Student: The target is an antitoxin Xre/MbcA/ParS-like toxin-binding domain-containing protein from Alphaproteobacteria.

Target sequence: MSIESTEVAKPQTRQFRRRVDKPRLTPDAAIRQGRVATLAWERLRDNDAVIAFLNTHADALGGRPLDVAISGEAGIAAVIAHLDATHPKG

Starting minibinder: DDFKKVILMFLSSGDLELLFRAFDFVEAMVDNGLASERQVIVYMNEFEKYYEELLKKNVKSPEERREFMRELREDFRELYRRFLRRAQ

Backbone model:
């Protein structure tokens, strides 16, 4: 019992601490987060598809689309182009 | 600029990292004067609901769950104080 509780608590419970070592988002980065999620939803019209797109590492982007988009205007432009390439409009 | 759909989508995703990204977004809205008091309260309540659901699934100790909820509520208190200071 104690060993099982200890193993479960250590790695997973650290995830429940908000922003352990991450810098606070700048206003522009936070806005880009909202923009990219909105654009992805408008293309995909499916919450699970949006989440999968934003969270799945893309080699073409060098990271997860969500992270790339918040890094700068060039980043969000690259993510939008990636969305167009992987999920083209009908 | 109504980002409500995005915030709720991230909160309800079942993904803890996205849940914290929604919190970061609400925090940015407050810091930029884009949030009303009602919005702050609504989003904090929704956050607490989904956060507690994830705690119940992943943290078996009730004592640890209570401590995480206490830490969250401290974060909310600080955010609300920043909202009030900006509203002055």
């Amino acid at each position: 019992m104690s060993i099982e509780s200890t193993e479960v608590a250590k790695p997973q419970t650290r995830q429940f601490r908000r922003r352990v070592d991450k810098p606070r988002l700048t206003p522009d980065a936070a806005i880009r987060q909202g923009r990219v999620a909105t654009l992805a939803w408008e293309r995909l019209r499916d919450n699970d598809a949006v989440i999968a797109f934003l969270n799945t590492h893309a080699d073409a982007l060098g990271g997860r689309p969500l992270d790339v988009a918040i890094s700068g205007e060039a980043g969000i432009a690259a993510v939008i182009a990636h969305l167009d390439a992987t999920h083209p409009k009908g | 600029d109504d980002f409500k759909k995005v915030i709720l989508m991230f909160l309800s995703s079942g993904d803890l990292e996205l849940l914290f990204r929604a919190f970061d977004f609400v925090e940015a809205m407050v810091d930029n004067g884009l949030a009303s008091e009602r919005q702050v309260i609504v989003y904090m309540n929704e956050f607490e609901k989904y956060y507690e659901e994830l705690l119940k699934k992943n943290v078996k100790s009730p004592e640890e769950r209570r401590e995480f909820m206490r830490e969250l509520r401290e974060d909310f208190r600080e955010l609300y104080r920043r909202f009030l200071r900006r509203a002055q």

Tutor: Every structure and outcome here is computed, with no binding measured.

Student: Would p.Phe3Trp/p.Glu27Asp/p.Tyr51Trp hurt the binder's grip?

Tutor: No, predicted binding holds steady, and the start remains the working design. The binder's Trp3 loses contact with target Gly34. Its shorter Asp27 keeps a salt bridge to target Arg24 but gives up Arg18 and Arg19. Its Trp51 still touches target Phe16, without tyrosine's hydrogen bond to that backbone. New contacts from binder Val59 and Lys60 to target Gln12 may compensate.

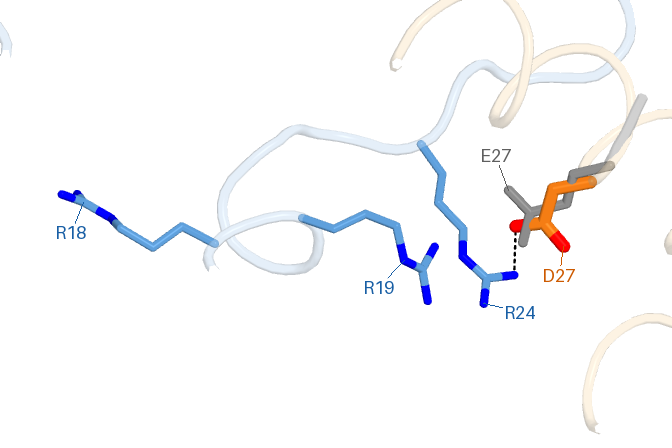
The p.Glu27Asp site with target Arg18, Arg19 and Arg24; old side chains are gray, new ones orange and target residues blue. The close-ups each come from a single predicted structure, whose polar contacts are dashed; the discussion ignores those that don't recur across predictions.

Student: Is p.Met9Tyr/p.Arg21His/p.Phe25Trp a gain or a loss, in your view?

Tutor: Seemingly a loss, with no reliable complex predicted. The binder's flexible Met9 lay against target Asn47, Val50 and Ile51, and its Phe25 against Ala30 and Gly34; bulkier rings may not fit. Histidine also probably cannot replace binder Arg21's salt bridge to target Asp67.

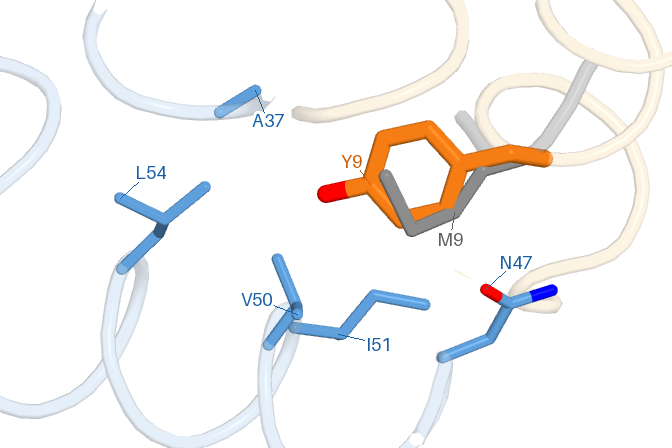
The p.Met9Tyr mutant overlaid on the earlier pose, near target Asn47, Val50 and Ile51.

Student: Would p.Phe3Tyr/p.Leu16Gly/p.Arg82Glu be a gain or a loss?

Tutor: Neither, by prediction, so it is not kept. Binder Tyr3 preserves the ring against target Gly34. Binder Gly16 gives up packing on target Gln15 and Phe16, while Glu82 removes a positive charge near target Arg24. These effects may cancel, or each be small.

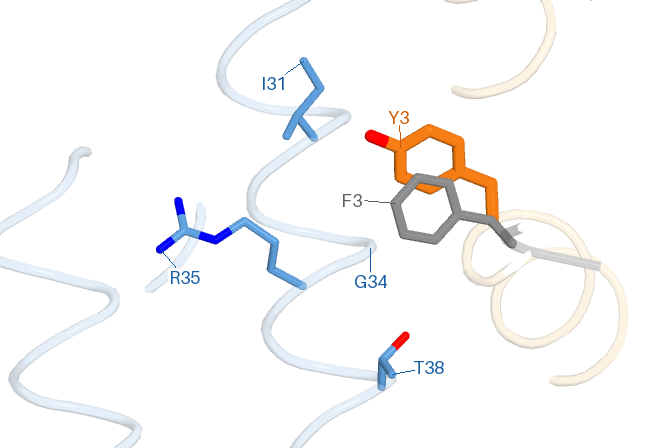
The p.Phe3Tyr site with target Gly34 and Thr38.

Student: Would p.Ser13Val/p.Arg21Lys/p.Asn32Pro weaken the grip?

Tutor: Yes, sharply, and the prediction finds no dependable arrangement. Binder Ser13 touched target Ile51, while binder Asn32 only grazed Pro27. Lysine keeps binder Arg21's charge but lacks its flat, hydrogen-bonding tip, and proline may disrupt the second helix.

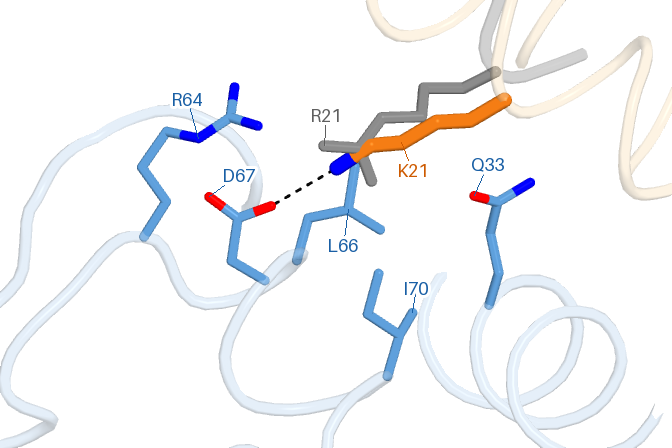
The p.Arg21Lys site with target Gln33, Leu66 and Asp67.

Student: How do you read p.Ser13Ile/p.Glu17Tyr/p.Asn32Met, gain or loss?

Tutor: Apparently a loss, and the modelled placement is uncertain. Tyrosine cannot make binder Glu17's salt bridges to target Lys22 and Arg64. Branched isoleucine might also crowd the binder loop beside target Ile51.

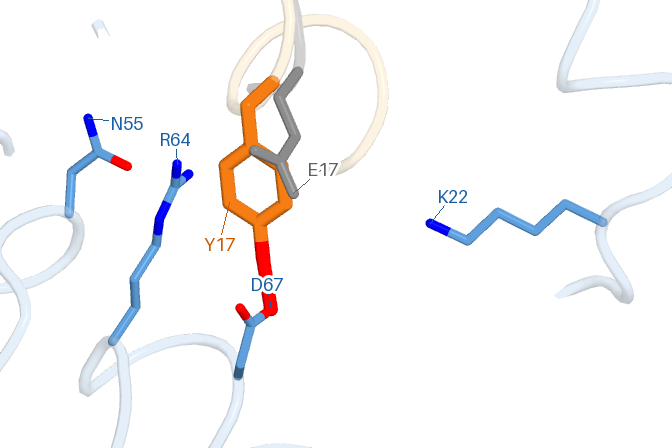
The p.Glu17Tyr site with target Lys22 and Arg64.

Student: Would p.Ser13Thr/p.Leu16Gly/p.Arg21Gly help or harm binding?

Tutor: A large predicted loss, without a trustworthy pose. Binder Gly16 was tolerated earlier, so suspicion falls on the others. Gly21 removes the side chain that lay along target Gln33 and Leu66 and paired with Asp67, though Thr13 could contribute.

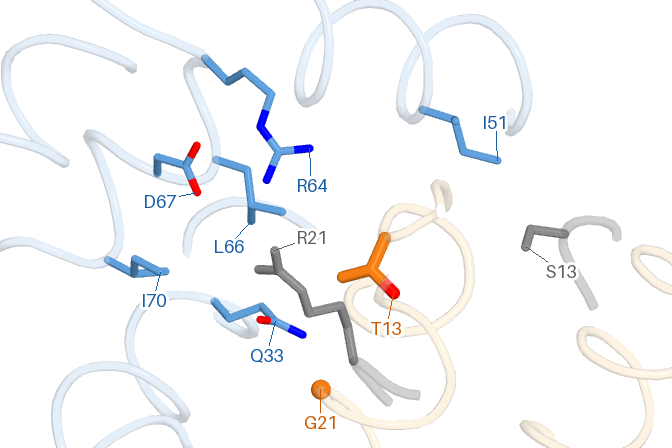
The p.Arg21Gly and p.Ser13Thr sites with target Gln33, Ile51 and Asp67.

Student: Would p.Leu16Tyr/p.Phe20Leu/p.Asn58Gln hurt the grip?

Tutor: Yes, binding is expected to weaken, and no clear pose emerges. All three original binder residues touched target Phe16, and binder Phe20 also reached Arg17 and Arg18. Resizing them together may spoil the fit around that ring.

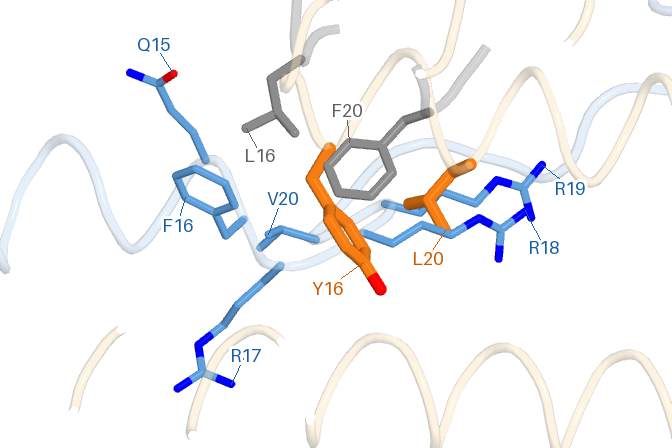
The p.Leu16Tyr/p.Phe20Leu sites overlaid on the earlier pose, near target Phe16, Arg17 and Arg18.

Student: In your view, does p.Arg21Tyr/p.Asp24Glu/p.Leu54Met gain or lose?

Tutor: It seems to lose, with the predicted docking unresolved. Binder Asp24 paired with target Arg18, and binder Leu54 touched Phe16. Both replacements are conservative, making the lost charge at binder position 21 the likelier cause.

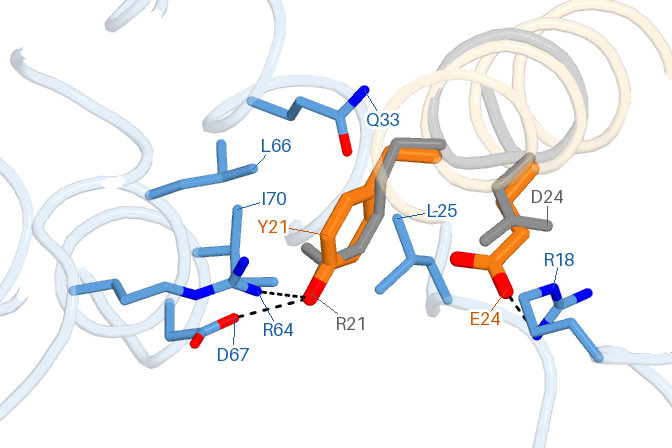
The p.Arg21Tyr/p.Asp24Glu sites with target Arg18, Gln33 and Asp67.

Student: Would p.Arg21Val/p.Tyr51Met/p.Glu71Val be a gain or a loss?

Tutor: A heavy predicted loss, lacking a credible complex. The binder's valines cannot pair with target Asp67 and Arg17 as its Arg21 and Glu71 did, and its Met51 removes a ring beside target Phe16. Every mutant replacing Arg21 has fared worse, though always with other mutations present.

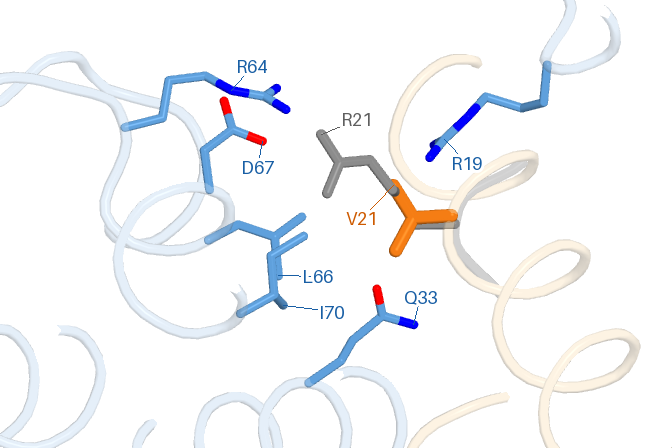
The p.Arg21Val site with target Gln33, Leu66 and Asp67.

Student: Would p.Asp15Leu/p.Phe23Asp/p.Leu55Trp loosen the grip?

Tutor: Yes, greatly, in a prediction that settles on no pose. Leucine cannot make binder Asp15's hydrogen bond to target Asn55. Aspartate replaces the binder ring that lay on target Arg18, and tryptophan may overfill the space beside target Phe16.

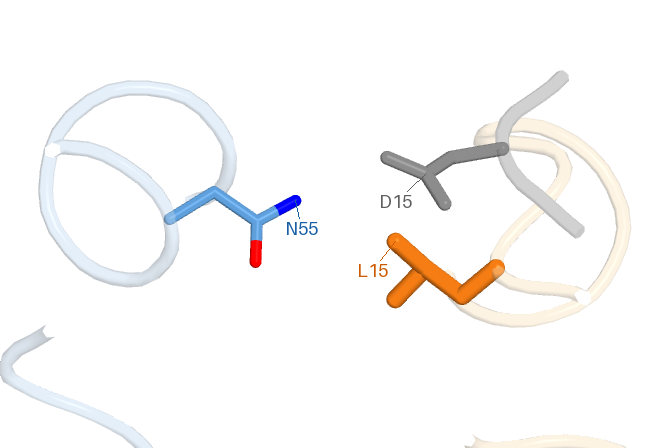
The p.Asp15Leu mutant overlaid on the earlier pose, near target Asn55.

Student: What is your reading of p.Lys5Gln/p.Phe23Leu/p.Asp75Glu, gain or loss?

Tutor: Seemingly a large gain in predicted binding, and it becomes the working design. Binder Gln5 still rests on target Trp41 and binder Leu23 on Arg18, while Glu75 makes no lasting contact. Binder Arg21 and Asp24 newly touch target Leu25 and Arg24, respectively. Shedding lysine's charge may suit this arginine-rich target, but the contacts don't explain so large a gain.

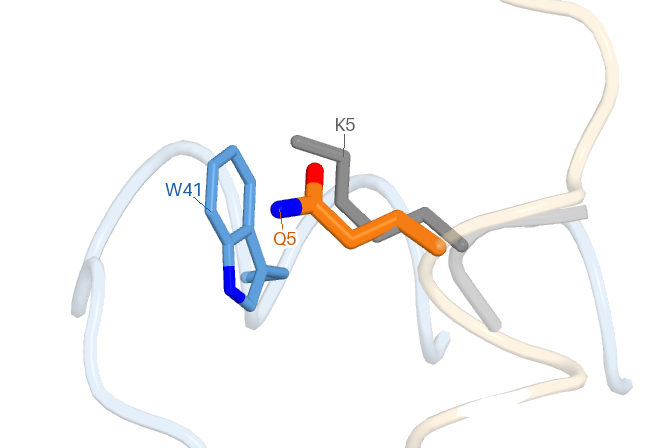
The p.Lys5Gln site with target Trp41.

Student: Would p.Gln5Trp/p.Ala22His/p.Glu27Gln be a gain or a loss?

Tutor: A large predicted loss, with no convincing placement. Binder Trp5 and His22 add bulk near target Trp41 and Gln33, possibly too much. Binder Gln27 also lacks the charge that paired with target Arg18 and Arg24.

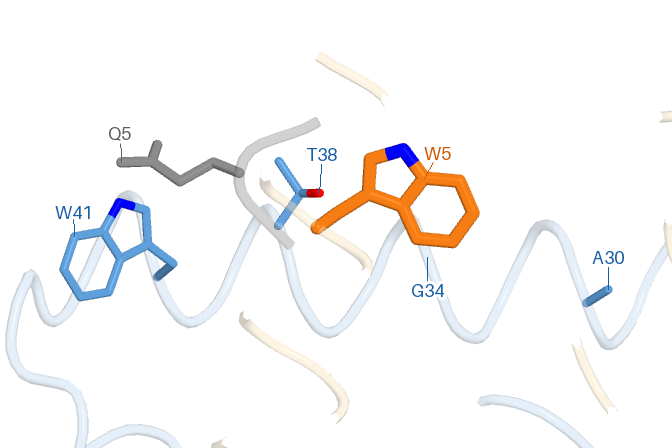
The p.Gln5Trp site with target Thr38 and Trp41.

Student: Would p.Glu17Lys/p.Glu27Trp/p.Glu64Asp hurt the grip?

Tutor: Yes, modelled binding weakens greatly. Binder Lys17 loses the salt bridges to target Lys22 and Arg64, putting a positive charge in their vicinity. Binder Trp27 touches target Arg24 without pairing charges, and Asp64 loses a faint contact with target Thr13. The charge reversal is a plausible culprit.

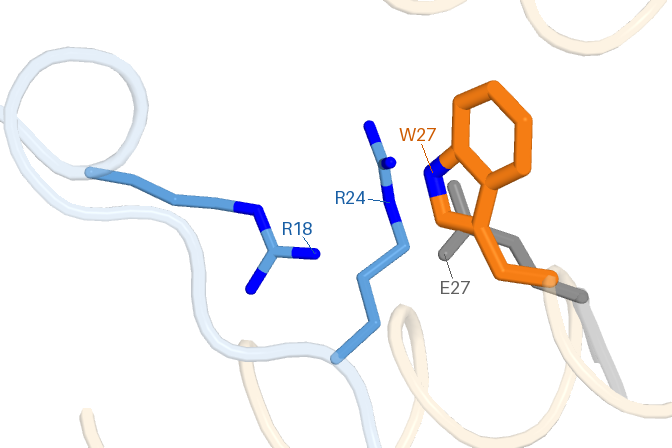
The p.Glu27Trp site with target Arg18 and Arg24.

Student: Do you see p.Leu16Ala/p.Phe20Leu/p.Tyr51Phe as a gain or a loss?

Tutor: Apparently a large loss, as modelled. All three binder positions still touch target Phe16, but with smaller side chains, and Phe51 cannot hydrogen-bond to its backbone. That bond vanished without overall cost in the Trp51 mutant, so thinner packing may matter more.

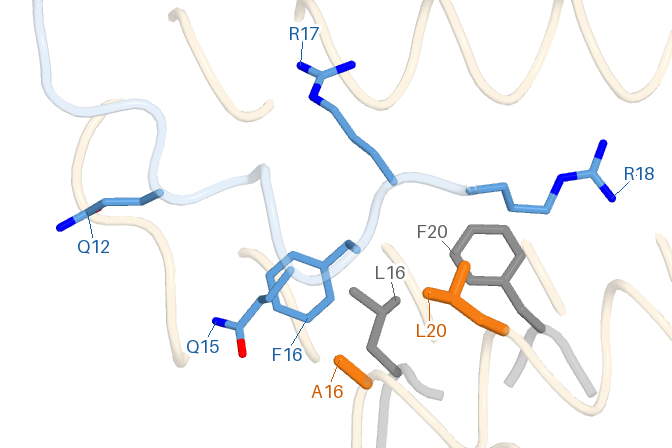
The p.Phe20Leu and p.Leu16Ala sites with target Gln15, Phe16 and Arg18.

Student: Would p.Gln5Ile/p.Glu17Gln/p.Glu71Phe help or harm binding?

Tutor: A steep predicted loss. Binder Ile5 adds contact with target Ala37, but binder Phe3 and Val6 lose packing nearby. Binder Gln17 only hydrogen-bonds to target Arg64, and Phe71 only leans on Arg17. Both positions formerly made salt bridges, which these neutral contacts may not replace.

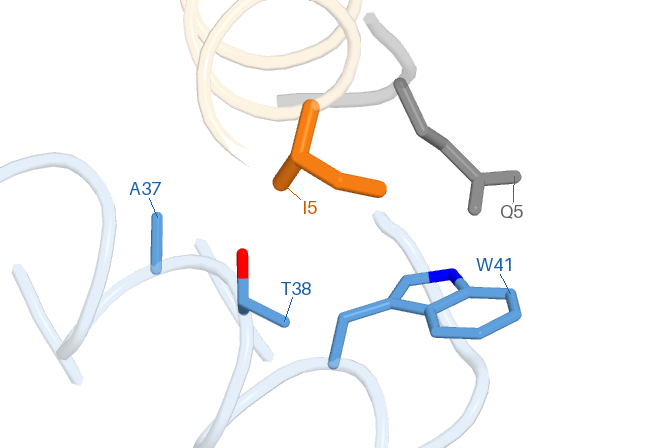
The p.Gln5Ile site with target Ala37 and Trp41.

Student: Would p.Phe10Gln/p.Leu16Pro/p.Tyr51Phe weaken the grip?

Tutor: Yes, the expected drop is large. Binder Phe10 covered target Gln33, Ala37 and Leu54, whereas polar Gln10 just brushes Gln33. Binder Pro16 keeps its contacts, but Phe51 hardly reaches target Phe16. Losing nonpolar packing in both places probably hurts.

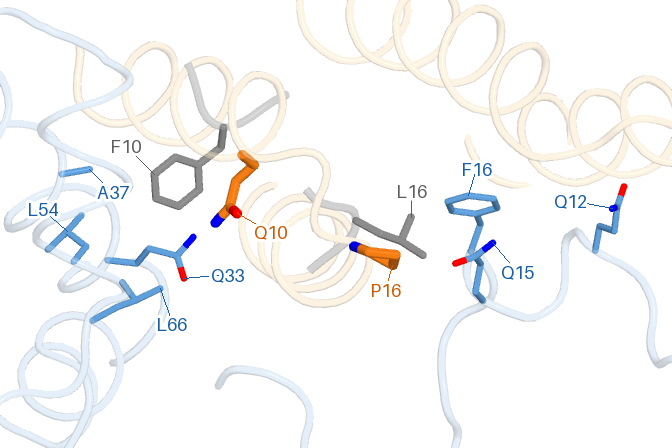
The p.Phe10Gln/p.Leu16Pro sites with target Phe16, Gln33, Ala37 and Leu54.

Student: Is p.Gln5Ile/p.Phe25Gln/p.Tyr51Trp a gain or a loss, would you say?

Tutor: Seemingly a large loss in the prediction. Binder Ile5 leaves target Trp41, while Trp51 stays on target Phe16. Binder Gln25 hydrogen-bonds to target Gln33 but abandons Ala30, Ile31 and Gly34. Glycine leaves a flat patch on a helix, which probably suits a ring better.

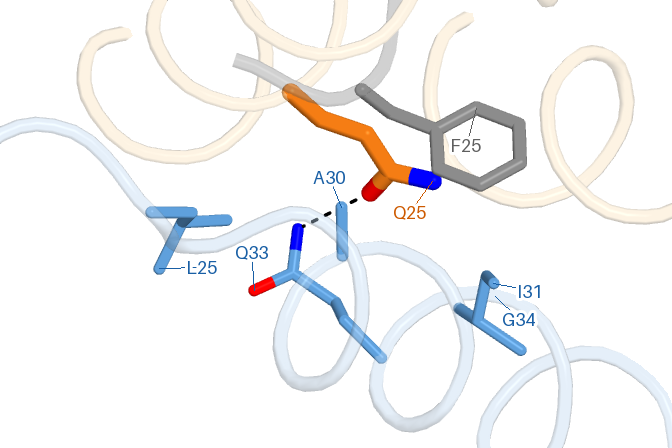
The p.Phe25Gln site with target Ala30, Ile31, Gln33 and Gly34.

Student: Would p.Glu27Thr/p.Asn58Glu/p.Glu71Arg be a gain or a loss?

Tutor: A large predicted gain, making this the working design. Binder Glu58 keeps touching target Phe16 and adds a salt bridge to Arg19. Binder Arg71 pairs with target Asp21, despite lying near the like-charged Arg17. Binder Thr27 gives up its contacts, and Phe20 moves onto target Val20 and Arg24. The new charge pairs may favor this rearranged fit, though no mutation is tested alone.

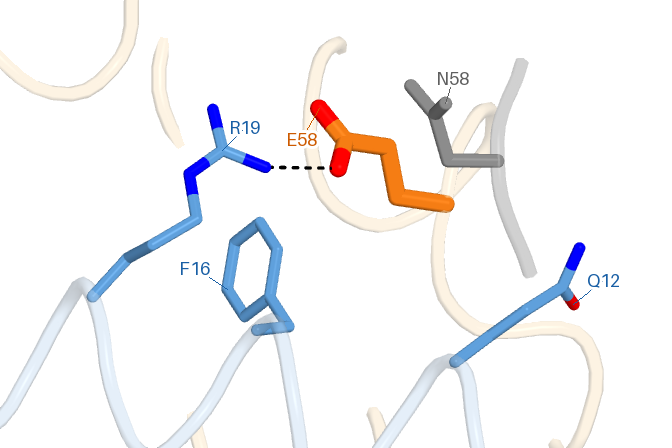
The p.Asn58Glu site with target Phe16 and Arg19.

Student: Would p.Phe25Tyr/p.Lys60Pro/p.Arg86Val hurt the grip?

Tutor: No, predicted binding stays about level, so the working design stands. Binder Tyr25 keeps a ring on target Ile31 and Gly34. Binder position 60 only skims the target with either residue, and position 86 makes no lasting contact.

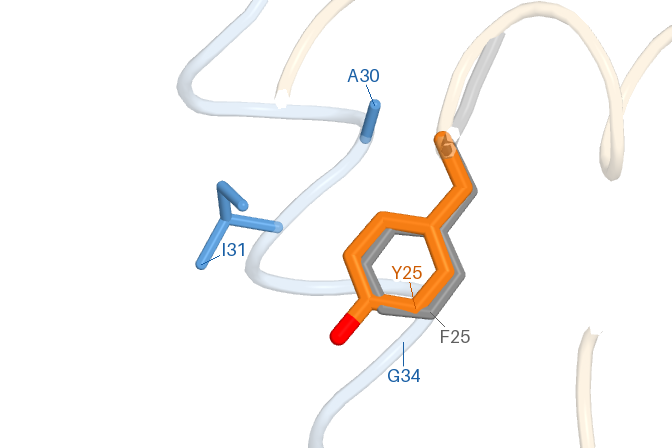
The p.Phe25Tyr site with target Ile31 and Gly34.

Student: Which design is best overall?

Tutor: The one carrying p.Lys5Gln/p.Phe23Leu/p.Glu27Thr/p.Asn58Glu/p.Glu71Arg/p.Asp75Glu. It is predicted to bind far better than the start, with a confidently modelled interface.

Final sequence: DDFKQVILMFLSSGDLELLFRALDFVTAMVDNGLASERQVIVYMNEFEKYYEELLKKEVKSPEERREFMRRLREEFRELYRRFLRRAQ

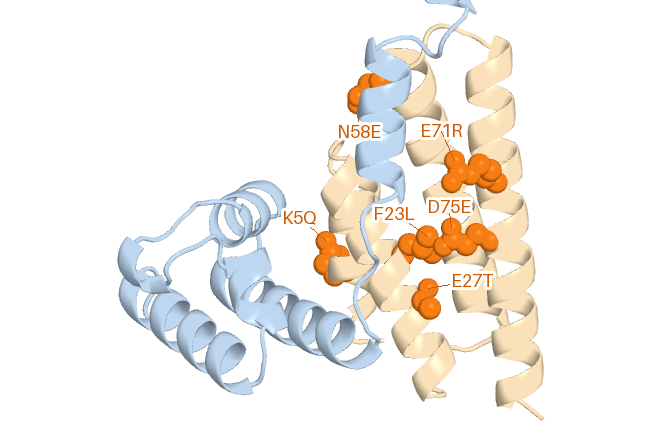
The final complex, with the target pale blue, the binder pale orange and the changed side chains as orange spheres.

Student: What does this target want from a binder?

Tutor: The predictions favor nonpolar packing in two regions. Binder Val6, Met9, Phe10 and a ring at position 25 cover the target's helical surface around Gly34, Ala37, Ile51 and Leu54. Binder Tyr51, Leu55, Val59 and Phe68 surround target Phe16, with Phe20 on nearby Val20. At the edges, binder Gln5 lies on target Trp41 and Leu23 on Arg24.

They also favor matched charges: binder Arg21 with target Asp67, Glu17 with Arg64, Glu58 with Arg19, Arg71 with Asp21 and Glu75 with Arg24. Binder position 27 need not stay acidic, and positions 3, 60, 82 and 86 look tolerant.

They disfavor replacing binder Arg21 or Ser13, removing Glu17's negative charge, shrinking Phe20, or putting glutamine at 10 or 25. Since the mutations came in groups, each of these preferences is an inference.